Student: The target is ferrous iron transport protein A from Clostridiaceae, with this sequence: MMPLSFVNSGEVVEIIKIVGNENFVKRLMEMGFNTGSQVKMVKNSDGNLIVGLGEGRIVLGRAMAGKVMVSN

The starting nanobody, numbered sequentially along its chain, is: QVQLQESGGGLVQPGGSLRLSCAASGDISNIFMMGWYRQAPGHQRELVAVKVSGSRPGYTESVKGRFTISRDNARKMVYLQMNSLKPEDTAVYYCNAVRLLGRSPYSPDDEYWGQGTQVTVSS

Predicted complex (target, then binder):
């Protein structure tokens, strides 16, 4: 288990848990970050991250991505 | 409740080393996750190193091989050993701890933050 912000570009991982307060957890669930969903790391470089969820892409701040726990 | 207090920051030359310490008060044995974040002026706060219960330590790419996180439960301490420091490591470093409140992966958690310690790497 590791934070999503540590996943290398091109890797596909599974969401295990969202760490945070009630509002943060609800926000990420509404964006599609659900337990068991696969996430593709599209771009993990300086600044924001870009991840693939289903057919869509989501831009995440680095602090937010550090709170999404994934398996490899 | 957990309270966190950082120490060990300072001014260091490039290539130097520092050891950051994070003293915890309260029951640190129930903490799911502890880590170090950093924030430089004009940048987003970023997770640098993390220790999750039952997992090996994780690091952001820019510090792999240079930084080591460790935990001393007996002393209620978390450390960040920073070697081969570079000017781009200049930031305020924050200790963070997460306590689980429930069994659901969607349950909210308690988060605890220290006040931060300044690390400056300059020639």

All structures and outcomes here are predicted by a model, and none is measured in an experiment.

What does the replacement S104W do in the binder's CDR3?

Tutor: It is expected to hurt badly. The serine only grazes target K17, and with tryptophan the model finds no reliable binding arrangement. The loop may lack room for so large a ring. The starting nanobody remains the parent sequence, the one on which replacements are made.

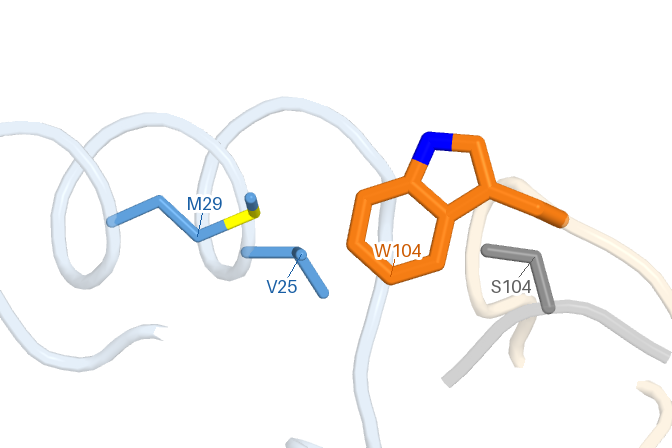
S104W with target V25 and M29, showing the old side chain in gray, the new one in orange and target residues in blue. Only one of the repeated predictions is pictured each time, with dashes for its possible hydrogen bonds; some don't hold up in repeat predictions, and the text doesn't count them.

Student: What about V98I, also in CDR3?

Tutor: That design underperforms in silico. Binder V98 rests against target V19, while the isoleucine design cannot be placed with confidence. Both side chains are hydrophobic and branched, so the fit may be too snug for an extra carbon.

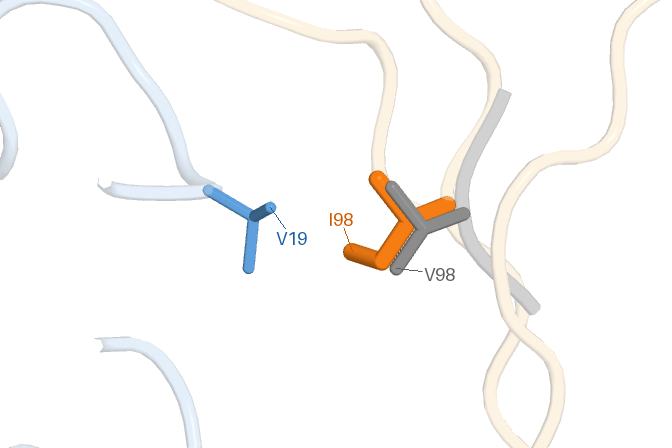
V98I beside target V19.

Student: How does G58F in CDR2 fare?

Tutor: By the model, it is less likely to bind than the parent sequence. The glycine sits at the edge of target F6. One might imagine the aromatic rings stacking, but no dependable complex emerges, perhaps because phenylalanine is too bulky here.

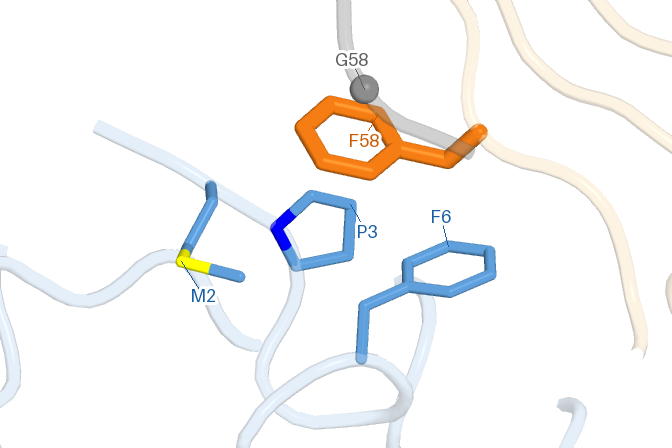
G58F with target M2, P3 and F6.

Student: And Y59I, next door?

Tutor: It underperforms by a wide margin in silico. Binder Y59 only brushes target F6, yet isoleucine leaves the docking uncertain. Such a faint contact doesn't explain the loss, though the tyrosine could be supporting the binder's own structure.

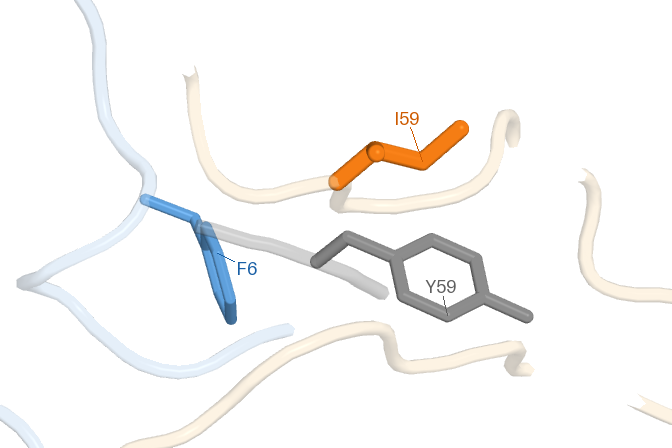
Y59I near target F6.

Student: What happens with L100R and P105V together in CDR3?

Tutor: The pair is expected to hurt greatly. Binder L100 lies against target K17, while binder P105 touches target K17 and T35 and shares a backbone hydrogen bond with I18. The new design has no trustworthy pose. Arginine might repel the lysine, and losing proline might loosen the loop, but their effects can't be separated.

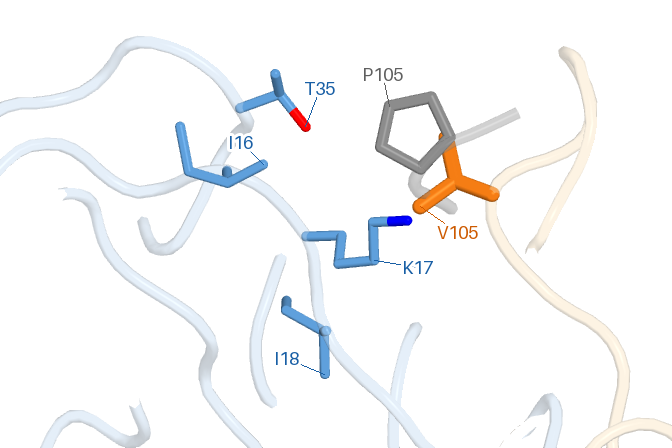
P105V with target I16, K17, I18 and T35.

Student: Suppose G58W is combined with P105M.

Tutor: The model makes that design far less likely to bind. It alters both the glycine near target F6 and the proline against target K17 and T35, and no clear binding geometry results. Crowding at 58, a floppier CDR3, or both could be responsible.

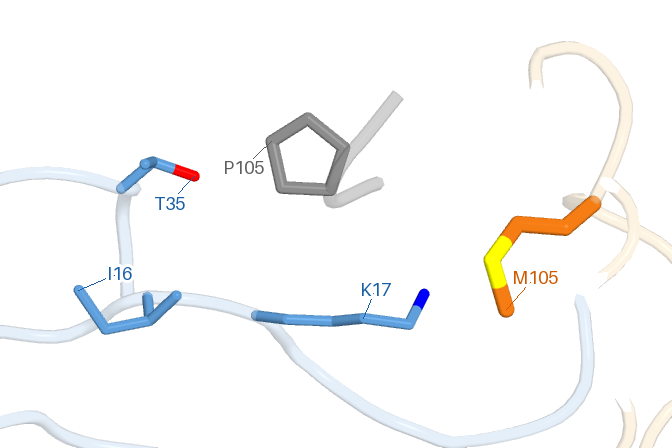
P105M, laid onto the parent sequence's pose, with target I16, K17 and T35.

Student: What does Y59K give?

Tutor: Lysine is expected to hurt. The tyrosine's light touch on target F6 gives way to an unsettled complex. Since neither a branched hydrophobe nor a flexible, charged chain stands in for it, the aromatic ring may matter.

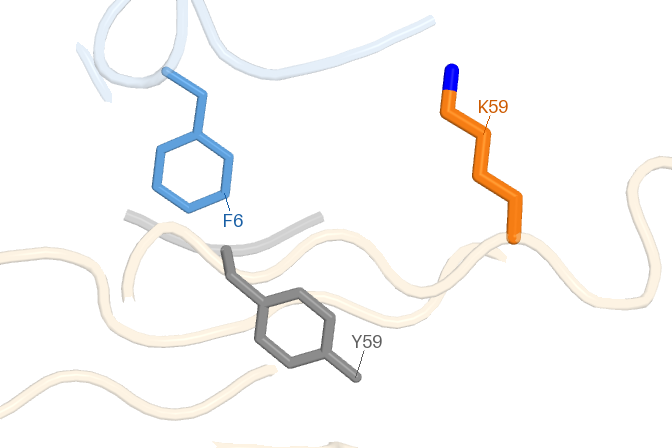
Y59K, overlaid on the parent sequence's pose, near target F6.

Student: And G58A?

Tutor: This design outperforms the parent sequence in silico and takes its place. Where glycine hardly reaches target F6, alanine packs against it. A methyl group seems to fill a small hydrophobic gap that phenylalanine would overfill, and it may also steady the backbone.

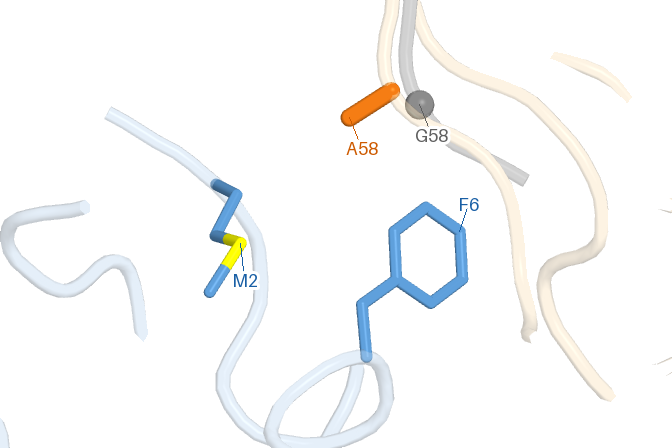
G58A with target M2 and F6.

Student: With A58 carried forward, what does S53T in CDR2 do?

Tutor: It leaves the predicted outcome about unchanged, and it isn't kept. Neither serine nor threonine makes lasting contact with the target, so the added methyl apparently has nothing there to engage.

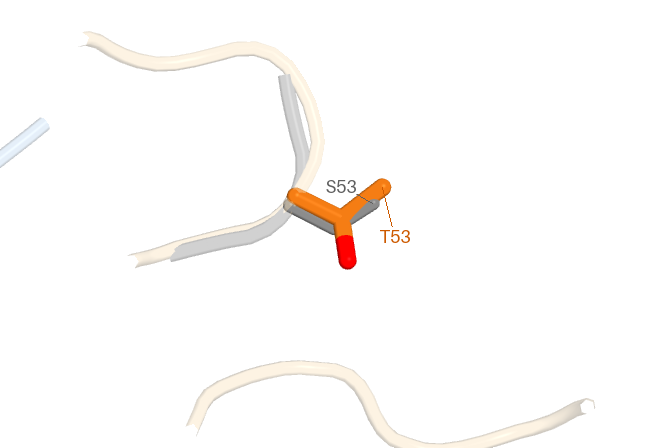
S53T, with no target residue close enough to draw.

Student: How about M33H in CDR1?

Tutor: Binding becomes much less likely, by the model. Binder M33 nestles against target M69, and the histidine design has no reliable placement. A rigid, polar ring probably can't reproduce the pliable, greasy contact between methionines.

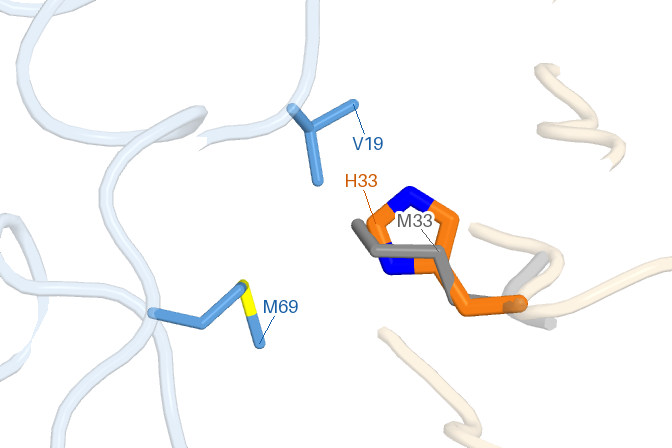
M33H with target V19 and M69.

Student: What comes of A58Y with Y59M?

Tutor: In silico, the design underperforms severely. It replaces the alanine packed against target F6 and the tyrosine skirting that ring, and the model can't settle on a complex. That fits a size limit at 58 and a preference for tyrosine at 59, without isolating either.

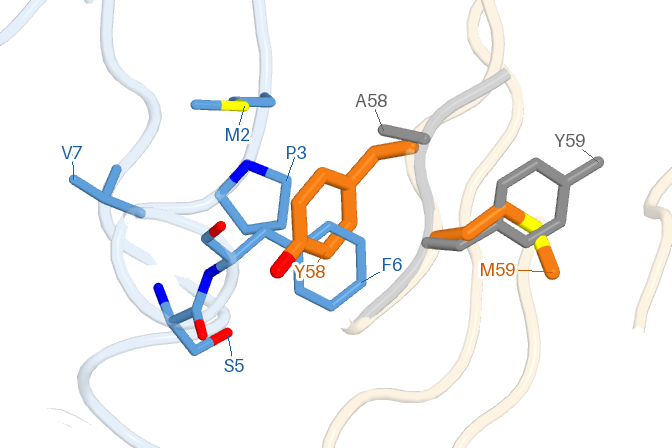
A58Y and Y59M, laid onto the parent sequence's pose, with target M2, P3, S5, F6 and V7.

Student: What about S107L in CDR3?

Tutor: It is expected to hurt. The backbone of binder S107 hydrogen-bonds to target K17, whereas leucine merely skims that residue. Neighbouring binder Y106 also loses its packing against target N34 and its hydrogen bonds to T35. The larger side chain seems to shift this stretch of loop.

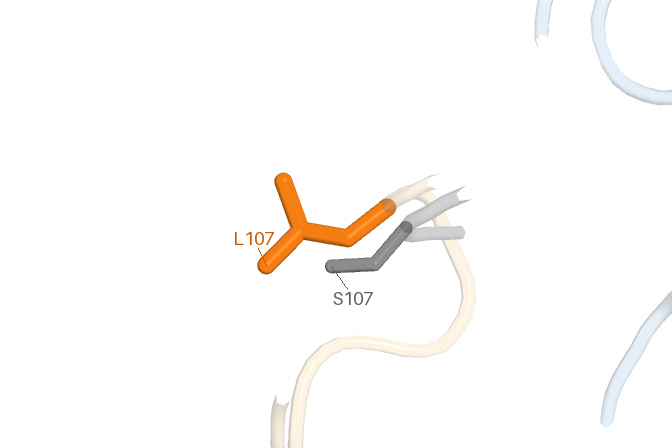
S107L, with no target residue near enough to show.

Student: And E111L, further along that loop?

Tutor: By the model, that design is far less likely to bind. Binder E111 forms a salt bridge with target K67 and leans on V19. With leucine, no convincing pose appears. Leucine could in principle suit the valine, but it can't pair with lysine, which suggests that the negative charge matters.

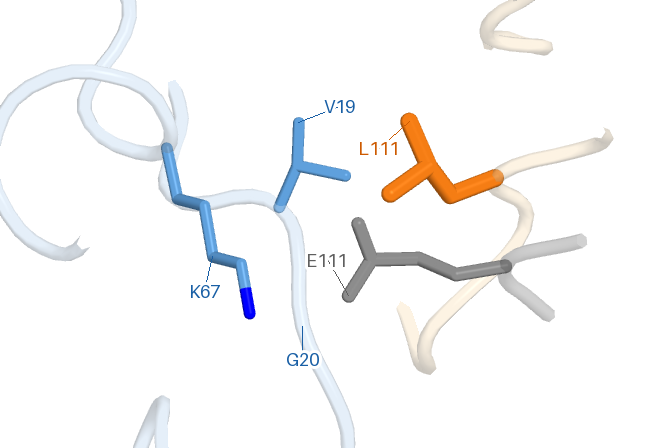
E111L with target V19, G20 and K67.

Student: How does S55P in CDR2 turn out?

Tutor: It underperforms heavily in silico. The serine just reaches target M1, and proline holds no steady contact. Elsewhere, binder Q44 loses its hydrogen bond to target N48, and binder E46 comes away from target R62. Proline may distort CDR2, since the local contact seems too slight to explain the drop.

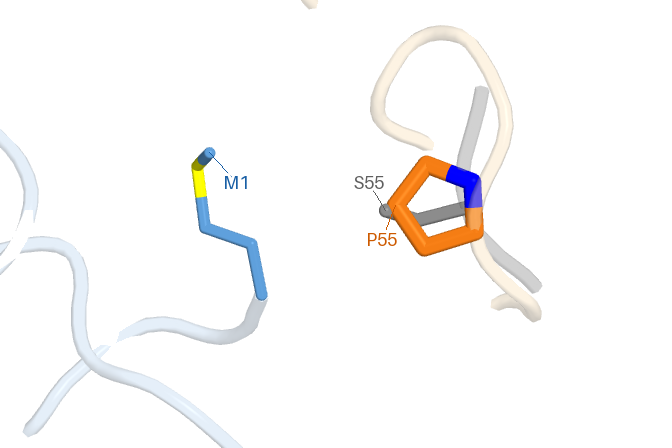
S55P near target M1.

Student: What does V50Y do in CDR2?

Tutor: It is expected to hurt a great deal. Binder V50 sits against target P3. Tyrosine reaches target M2, P3, F6 and M69 and hydrogen-bonds to the backbone of M1. Binder R45 gains a backbone hydrogen bond with target A63, while binder F32 loses target K17. The richer contacts don't explain the outcome, although fitting the ring in may push the binder out of position.

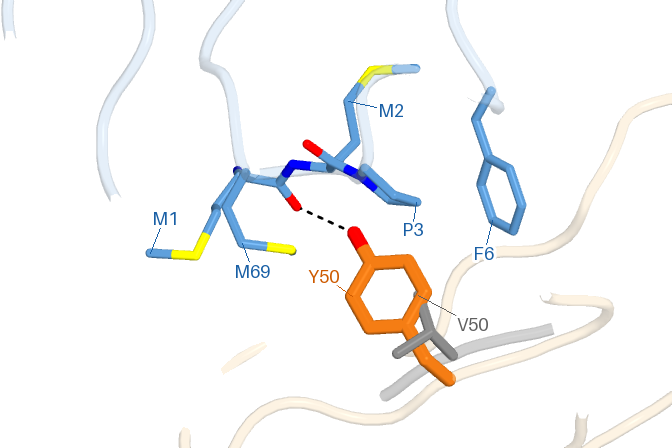
V50Y with target M1, M2, P3, F6 and M69.

Student: What if A58Y comes with Y106K in CDR3?

Tutor: The model finds binding much less likely. In the parent sequence, binder A58 meets target F6, and binder Y106 lies across target V25, M29, N34 and T35, hydrogen-bonding to T35. The new design's placement is uncertain. Lysine lacks tyrosine's broad face and hydroxyl, but bulk at 58 could also be to blame.

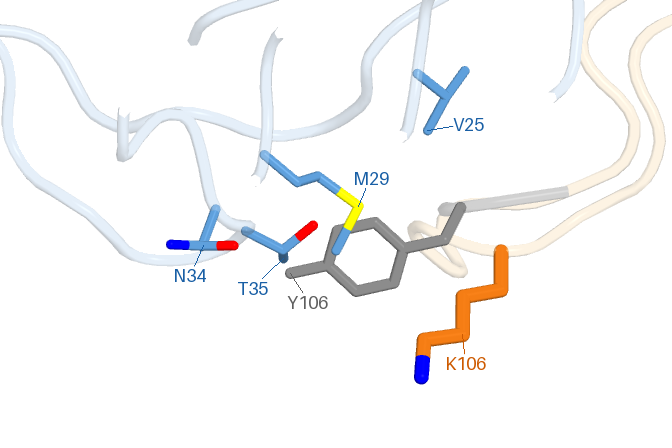
Y106K with target V25, M29, N34 and T35.

Student: And Y106K paired with F32Y in CDR1?

Tutor: That design underperforms the parent sequence in silico. Binder F32 packs against target M1 and K17, whereas Y32 only grazes K17 and V19. Of the old tyrosine's partners, binder K106 keeps just target M29. Binder P105 trades packing against target K17 for a backbone hydrogen bond, binder P108 leaves target N21, and the side chain of binder D109 lets go of target G20. CDR3 seems to sit less snugly, though neither replacement is tested alone.

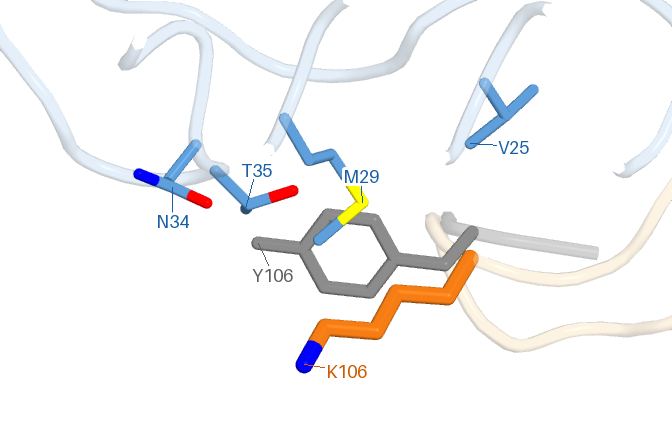
Y106K in the design with F32Y, alongside target V25, M29, N34 and T35.

Student: What is the effect of D109V in CDR3?

Tutor: It is expected to help, and this design becomes the parent sequence. Aspartate makes a salt bridge with target K17 and a side-chain hydrogen bond to the backbone of G20. Valine gives those up, keeps the backbone-to-backbone bond with G20, and packs against target V19 and G20.

Binder M33 also reaches target V19, and the backbones of binder S104 and P105 gain hydrogen bonds to target K17. Meanwhile, framework residues Q44 and E46 lose contacts with target N48 and R62. A compact, branched side chain may suit this spot while freeing the lysine to engage the loop's backbone.

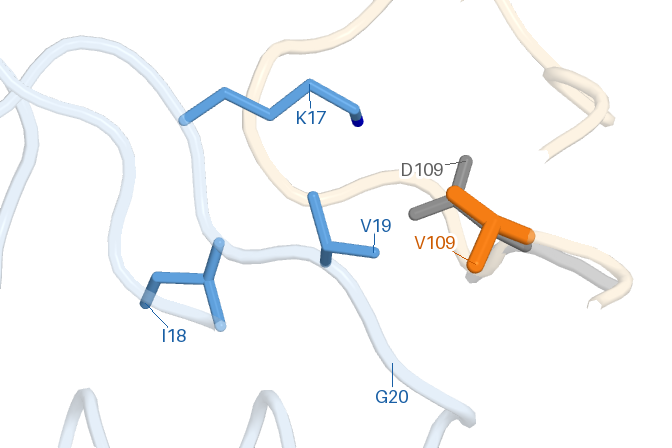
D109V with target K17, I18, V19 and G20.

Student: From there, what do M34V in CDR1 and V109T do together?

Tutor: They make binding more likely, by the model, and both are kept. Binder position 34 has no stable target contact before or after. Threonine retains the backbone pairing with target G20 and adds a side-chain hydrogen bond to that backbone. Valine's packing is lost, as is the contact between binder M33 and target V19. Threonine offers valine's branched shape with a hydroxyl, a plausible advantage, but M34V could contribute from within the binder's fold.

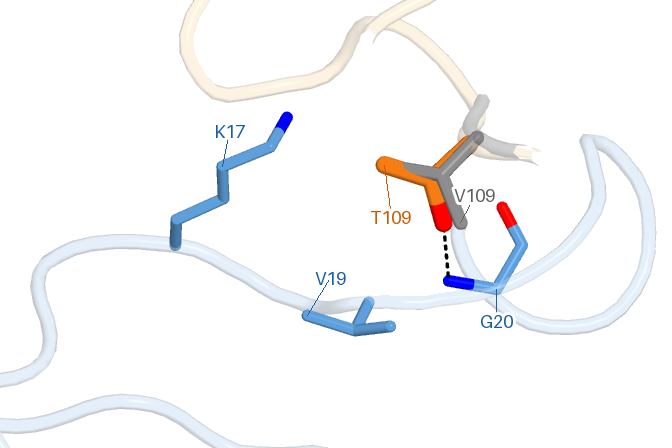
V109T with target K17, V19 and G20.

Student: Which design comes out best overall?

Tutor: The one carrying M34V, G58A and D109T relative to the start, which it far outperforms in silico. Its interface is predicted with confidence, and its sequence is: QVQLQESGGGLVQPGGSLRLSCAASGDISNIFMVGWYRQAPGHQRELVAVKVSGSRPAYTESVKGRFTISRDNARKMVYLQMNSLKPEDTAVYYCNAVRLLGRSPYSPTDEYWGQGTQVTVSS

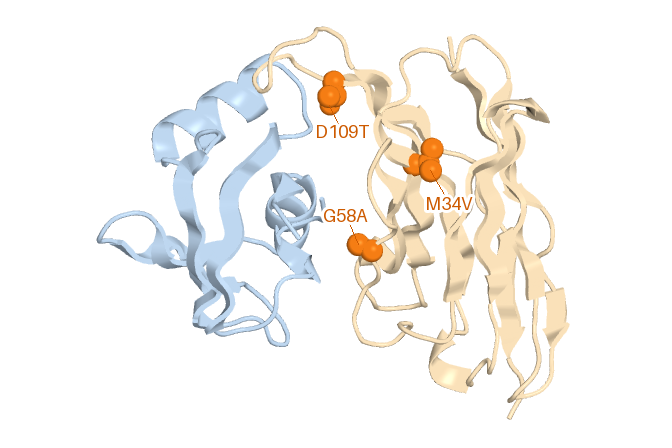
The whole final complex, with the target in pale blue, the binder in pale orange and the side chains that differ from the start as orange spheres.

Student: So what does this target want from a binder?

Tutor: The predictions favor a CDR3 whose backbone hydrogen-bonds to the target, through binder P105 and S107 to target K17 and through binder position 109 to target G20. At 109 they prefer a compact, branched, uncharged residue: valine, or threonine alongside M34V. They also favor keeping binder V98 against target V19, binder L100 against target K17, binder Y106 against target M29 and T35, and the negative charge of binder E111 opposite target K67.

Outside CDR3, they favor closely fitted hydrophobic contacts. Binder F32 meets target M1 and K17, and binder M33 meets target M69. Binder L47, V50, V52, A58 and T60 cover the patch formed by target M1, M2, P3 and F6, with alanine the best of the residues tried at 58.

They disfavor large rings at binder positions 50, 58 and 104, extra bulk at 98 and 107, histidine at 33, proline at 55, and the loss of Y59 or E111. The case for keeping F32, L100, P105 and Y106 is less direct, because those change only in pairs. Overall, the predictions favor small side-chain adjustments that fit the available space over large residues that reach for more contacts.